The target is Mini-ribonuclease 3 from Bacillota.

Target sequence: MKVQQINATTLAYLGDSVYEVYIREHLINSGNYKVDKLHKAATKYVSAKAQSMIITKLRASEFLTDEEEGAYKRGRNRHTNTLPKNTSPMTYKEATGFEALIGYLYMVGQNDRLAEIINKAIEIVG

Starting binder: DDEAEFYRALFEARRALAEFRRSGGGGEDALVRAIARLFRALLRVLERSDDPEAKEFALFKVQRFIDALNQ

Modelled complex:
Amino acid sequence: MKVQQINATTLAYLGDSVYEVYIREHLINSGNYKVDKLHKAATKYVSAKAQSMIITKLRASEFLTDEEEGAYKRGRNRHTNTLPKNTSPMTYKEATGFEALIGYLYMVGQNDRLAEIINKAIEIVG
Amino acid sequence: DDEAEFYRALFEARRALAEFRRSGGGGEDALVRAIARLFRALLRVLERSDDPEAKEFALFKVQRFIDALNQ
């Protein structure tokens, strides 16, 4: 099955999982967190608000290729009835687009680019 | 105990993700189960936390994932 045939819902929850795993492994490898503090630290990178801010800045700086922009838009434009507490519909859609982008890059096997995007995300969050 | 389960679920999610990619999207059911296990394990760890934002985030992850499966 070609990656372009994977629907946006699947790419988004795939990307959510990939990003969660990557961030947590990054934090574990960086050092000195007890597990409880690891989970709190990870939330700063993986929350819907953080993901929305990240993707907004990536797009504003034209960091994404046209292919990547397309993956983001397909995820952003997915219909959903789920709305998190205290998160605007636009923030939620932007976060979903970011996750679809991550899922897409993972599935096409662009490991160096995926790492570049996630490292830029970590830099943006600071 | 909850910590050990979380690391087991994280390991299983890594494995399921790698298999899903290797198969070109095959075995989505196994991936879905592994992700559900990971997010439920996360919820259990964070239910013991004193951080209300962490608890809300964990519940959001679980609910969002369940809603995605129902579409």
């Amino acid at each position: 099955m070609k990656v372009q045939q994977i629907n946006a819902t699947t790419l988004a929850y795939l990307g959510d999982s990939v990003y969660e795993v990557y961030i947590r492994e990054h934090l574990i490898n960086s050092g000195n967190y007890k597990v409880d503090k690891l989970h709190k630290a990870a939330t700063k990178y993986v929350s819907a608000k953080a993901q929305s801010m990240i993707i907004t800045k990536l797009r504003a700086s034209e960091f994404l290729t046209d292919e990547e922009e397309g993956a983001y838009k397909r995820g952003r434009n997915r219909h959903t009835n789920t709305l998190p507490k205290n998160t605007s519909p636009m923030t939620y859609k932007e976060a979903t687009g970011f996750e679809a982008l991550i899922g897409y890059l993972y599935m096409v096997g662009q490991n160096d680019r995926l790492a570049e995007i996630i490292n830029k995300a970590i830099e943006i969050v600071g | 105990d909850d910590e050990a389960e979380f690391y087991r679920a994280l390991f299983e999610a890594r494995r399921a993700l790698a298999e899903f990619r290797r198969s070109g999207g095959g075995g989505e059911d196994a991936l879905v189960r592994a992700i559900a296990r990971l997010f439920r394990a996360l919820l259990r760890v964070l239910e013991r936390s004193d951080d209300p934002e962490a608890k809300e985030f964990a519940l959001f992850k679980v609910q969002r994932f369940i809603d995605a499966l129902n579409q």

All structures and binding effects described here are computed, not measured.

Round 1. What happens when the binder takes p.Arg21Ile and p.Arg64Val together?

Prediction: The pair is much less likely to bind, by the model, and is dropped. In the starting design, Arg21 in helix 1 hydrogen-bonds to target Tyr106 and Asn111, while Arg64 in helix 3 forms a salt bridge with target Glu99. Short hydrophobic side chains can do neither. The variant has no reliable placement, and either mutation could be responsible.

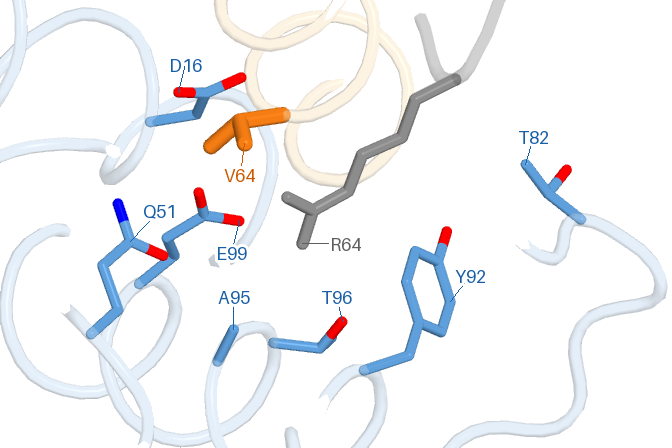
p.Arg64Val overlaid on the earlier pose near target Tyr92 and Glu99, with the old side chain gray, the new one orange and target residues blue. Dashes in these pictures mark polar contacts in a single prediction; the text follows the consensus of the predictions, so the two can differ.

Round 2. How do p.Phe6Met and p.Tyr7Phe in helix 1 fare?

Prediction: They are predicted to destabilize the complex severely, so the starting design stays. Phe6 rests against target Arg24 and His39, and Tyr7 against target Ile28 and Val35. Losing a ring or a hydroxyl may matter, but without a trustworthy pose the cause is unresolved.

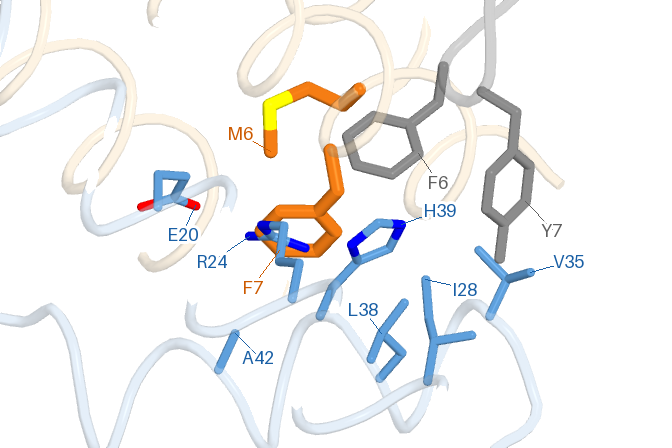
p.Phe6Met and p.Tyr7Phe overlaid on the earlier pose near target Arg24, Ile28, Val35 and His39.

Round 3. What does p.Phe39Asn do in helix 2?

Prediction: It is expected to reduce affinity and is set aside. Phe39 only grazes target Asp16 and Ser17, and the variant cannot be placed with confidence, so contacts explain little. The ring may help support the binder's own fold.

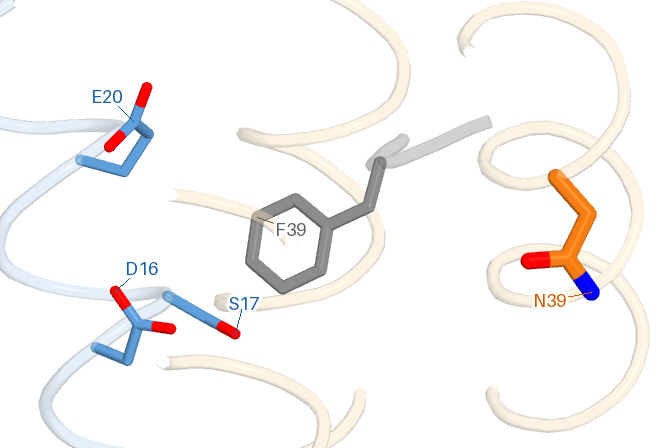
p.Phe39Asn overlaid on the earlier pose near target Asp16, Ser17 and Glu20.

Round 4. What follows from p.Lys61His in helix 3?

Prediction: A large drop in affinity is expected, and Lys61 stays. It forms salt bridges with target Asp16 and Glu20, whereas the variant finds no dependable pose. Histidine is shorter and mostly uncharged, so it probably cannot satisfy this acidic patch.

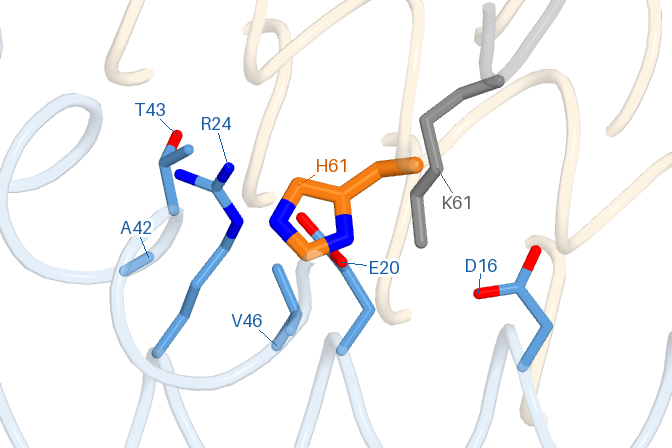
p.Lys61His overlaid on the earlier pose near target Asp16 and Glu20.

Round 5. What is the effect of p.Ala13Leu in helix 1?

Prediction: This variant is far more likely to bind, by the model, and becomes the current lead. Ala13 has no consistent contact, but leucine reaches target Ser17 and Val21, probably filling a gap with nonpolar surface. Binder Glu3 and Tyr7 also gain hydrogen bonds to the target backbone.

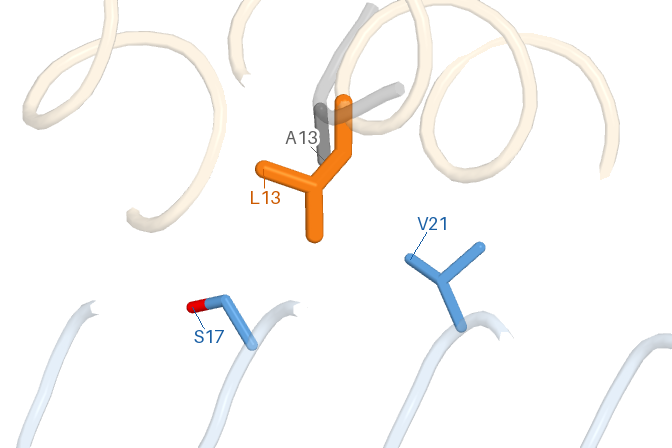
p.Ala13Leu beside target Ser17 and Val21.

Round 6. How does the current lead respond to p.Leu42Glu in helix 2?

Prediction: The mutation is predicted to stabilize the complex and is carried forward. Leu42 lies against target His39, while the glutamate sits near the like charge of target Glu20, which hardly explains a gain. The binder shifts, however: its Tyr7 now hydrogen-bonds to target Arg24 and its Val45 meets target His39. The benefit may come from that repositioning.

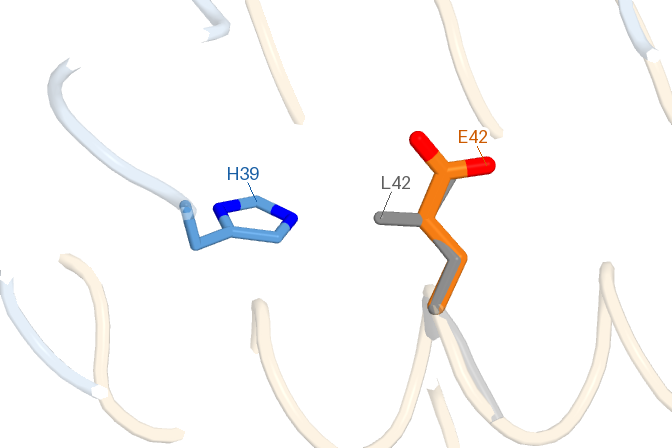
p.Leu42Glu near target His39, with the old binder overlaid on the new pose.

Round 7. What comes of p.Phe57Met in helix 3?

Prediction: Binding becomes less likely, by the model, so Phe57 is retained. Its ring spans target Ser47, Ala48, Tyr92 and Ala95, whereas methionine reaches only Ala48. A broad, rigid side chain seems to fill this site better than a narrow, flexible one.

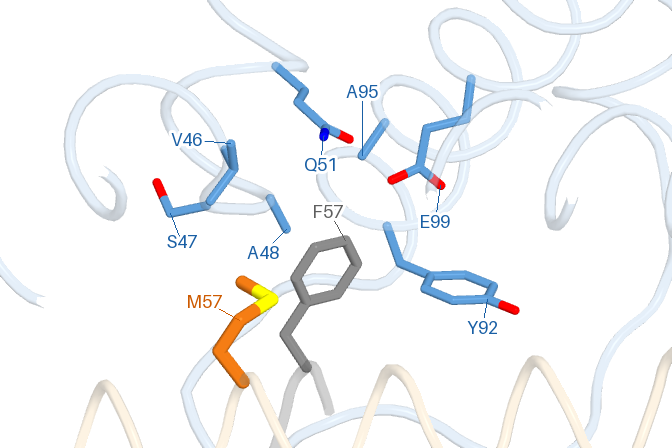
p.Phe57Met among target Ser47, Ala48, Tyr92 and Ala95.

Round 8. What about p.Phe39His with p.Ser49Lys?

Prediction: Together they are expected to enhance affinity, and both join the current lead. Binder His39 has no steady target partner, where phenylalanine brushed target Asp16. In the loop after helix 2, Ser49 made no lasting contact, but Lys49 lies against target Asp36, a complementary charge. The pose also shifts, and neither mutation can be credited alone.

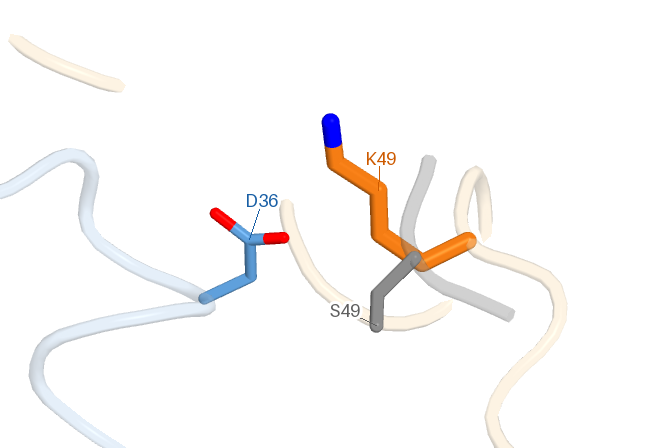
p.Ser49Lys near target Asp36, with the old binder overlaid on the new pose.

Round 9. How do p.Ala18Glu, p.Val32Leu and p.Ile35His perform as a set?

Prediction: The set is predicted to stabilize the complex and gives the new current lead. Residue 18 in helix 1 keeps its backbone hydrogen bond to target Tyr106, and residue 32 in helix 2 stays against target Tyr13. Nearby, Ile35 touched target Tyr13 and Ser17, while His35 hydrogen-bonds to Ser17 and Glu20. Binder His39 now bonds to that Glu20 too. Polar rings plausibly suit this polar stretch, though their contribution is not isolated.

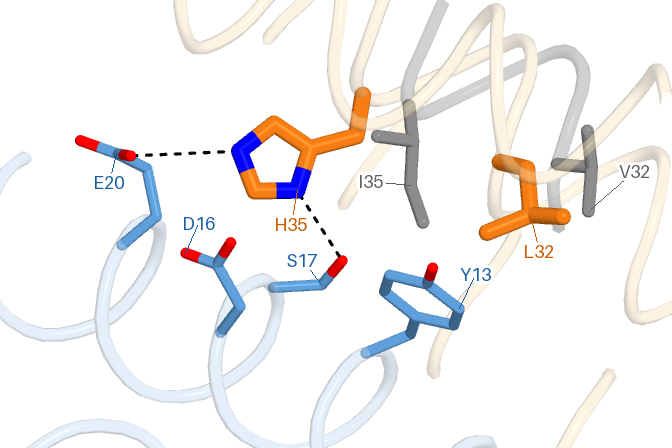
p.Val32Leu and p.Ile35His beside target Tyr13, Asp16, Ser17 and Glu20.

Round 10. What results from p.Phe6Ile, p.Arg14Ala and p.Ala54Asp?

Prediction: They are expected to reduce affinity sharply, and none is kept. Ile6 loses the packing Phe6 had with target Arg24, Val35 and Leu38. Ala14 gives up the arginine's salt bridge to target Glu25 and scarcely reaches Val21. In helix 3, Asp54 lacks the backbone hydrogen bond of Ala54 to target His39. Any of these losses could contribute.

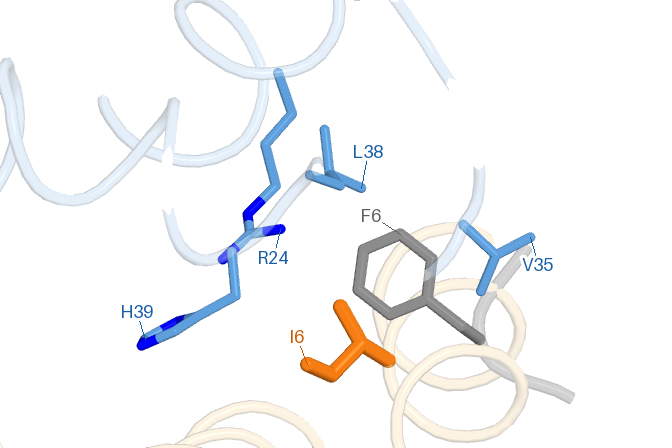
p.Phe6Ile near target Arg24, Val35, Leu38 and His39.

Round 11. Where do p.Glu18Asp and p.Leu32Gly take the design?

Prediction: The variant is much less likely to bind, by the model, and is discarded. Asp18 keeps the backbone bond to target Tyr106 and adds a further hydrogen bond to it, while Gly32 loses the leucine's contact with target Tyr13. Glycine also tends to weaken helices, making it the likelier cause, though it is not tested alone.

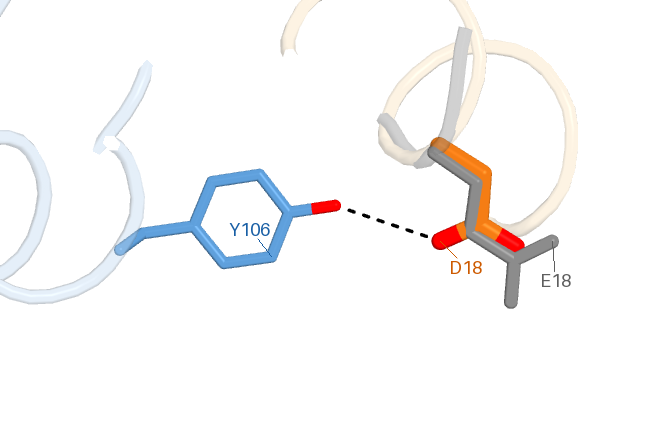
p.Glu18Asp beside target Tyr106.

Round 12. What if p.Glu42Leu restores the original residue?

Prediction: Expected affinity is about the same, and Glu42 stays. By now the glutamate forms a salt bridge with target Arg24 and a hydrogen bond with target His39. Leucine only packs against that histidine, while binder Tyr7 and Leu13 gain contacts that may compensate. The advantage seen in round 6 seems to depend on the surrounding design.

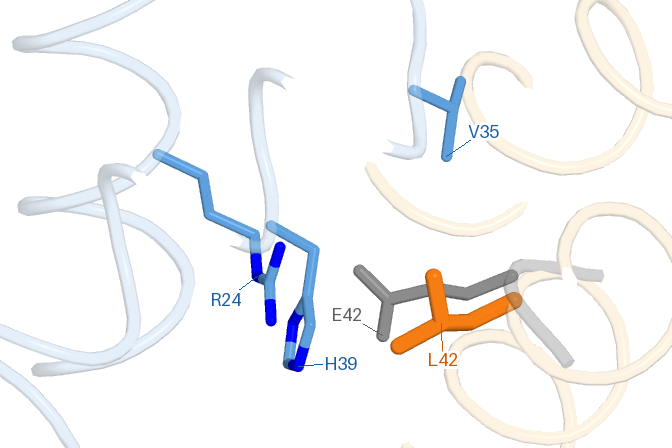
p.Glu42Leu near target Arg24, Val35 and His39.

Round 13. What does p.Phe60Ser change in helix 3?

Prediction: The predicted stability of the complex barely moves, and the current lead stands. Phe60 covers target Thr82, Leu83, Pro84 and Tyr92, and serine holds none of them. The contacts do not explain this tolerance; packing against a mostly loop surface may contribute little.

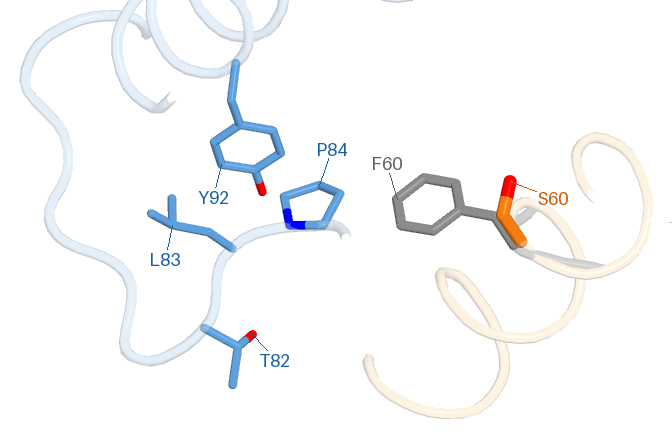
p.Phe60Ser near target Thr82, Leu83, Pro84 and Tyr92.

Round 14. How do p.Glu18Ile, p.Glu42Val and p.Ala68Gly work together?

Prediction: The variant is about as likely to bind, by the model, and is not adopted. Ile18 preserves the backbone bond to target Tyr106. Val42 gives up the salt bridge but still touches target His39, as leucine did. In helix 3, Gly68 loses most of the alanine's contact with target Tyr13, apparently at little cost.

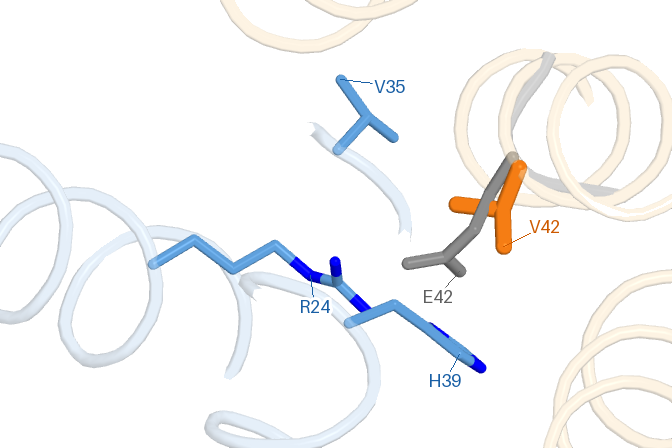
p.Glu42Val near target Arg24, Val35 and His39.

Round 15. What is the outcome of p.Glu42Lys with p.Ala68Ser?

Prediction: The pair is predicted to destabilize the complex greatly and is dropped. Ser68 touches target Tyr13 as alanine does. Lys42 gains a salt bridge to target Glu20 but brings a positive charge close to target Arg24, the glutamate's former partner. Since neutral residues are tolerated at 42, repulsion is a plausible cause, although a role for serine cannot be excluded.

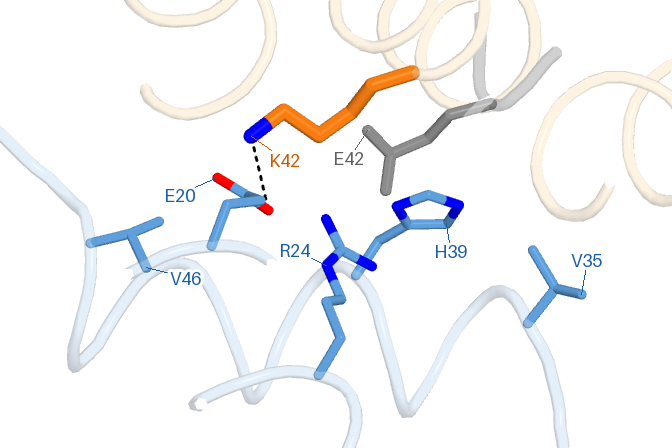
p.Glu42Lys among target Glu20, Arg24 and His39.

Round 16. What does p.Glu18Gln do on its own?

Prediction: No appreciable change in affinity is expected, and Glu18 remains. Both residues bond to target Tyr106 through the binder's backbone, which probably explains why the side-chain charge matters so little.

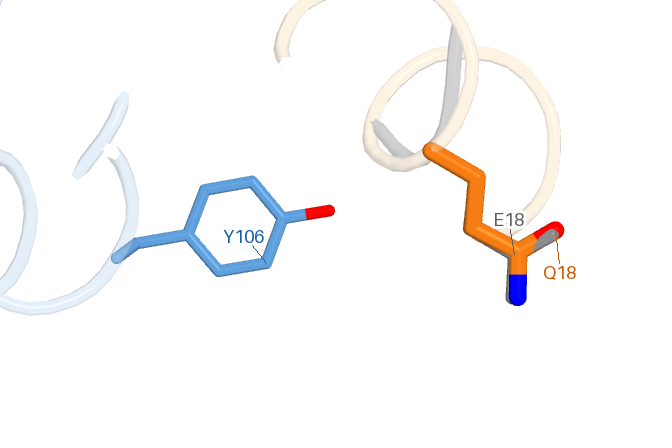
p.Glu18Gln beside target Tyr106.

The best design overall comes from round 9 and carries p.Ala13Leu, p.Ala18Glu, p.Val32Leu, p.Ile35His, p.Phe39His, p.Leu42Glu and p.Ser49Lys. Its interface is modelled with confidence, and it is predicted to be far more likely to bind than the starting design.

Final binder: DDEAEFYRALFELRRALEEFRRSGGGGEDALLRAHARLHRAELRVLERKDDPEAKEFALFKVQRFIDALNQ

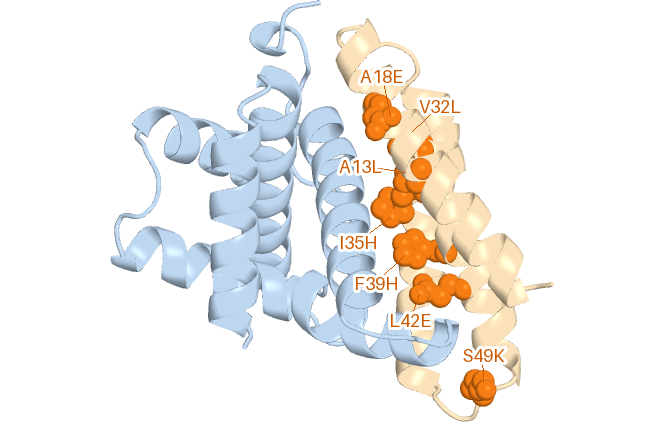
The final complex, with the target pale blue, the binder pale orange and side chains that differ from the start as orange spheres.

For this target, the predictions favor hydrophobic packing around a polar center. The clearest single-mutation evidence supports binder Leu13 against target Val21, an aromatic ring at binder 57 near target Ser47, and a long positive side chain at binder 61 facing target Asp16 and Glu20.

Combined mutations suggest, less firmly, keeping binder Phe6 and Tyr7, the arginines at 14, 21 and 64, and a hydrophobic residue at 32 against target Tyr13. They also favor hydrogen-bonding histidines at binder 35 and 39 near target Glu20, and Lys49 opposite target Asp36.

Binder positions 18 and 60 appear permissive, and 42 accepts glutamate or a hydrophobic residue. The predictions argue against methionine at 57, histidine at 61 and asparagine at 39, and more tentatively against glycine at 32 or a positive charge at 42 beside target Arg24.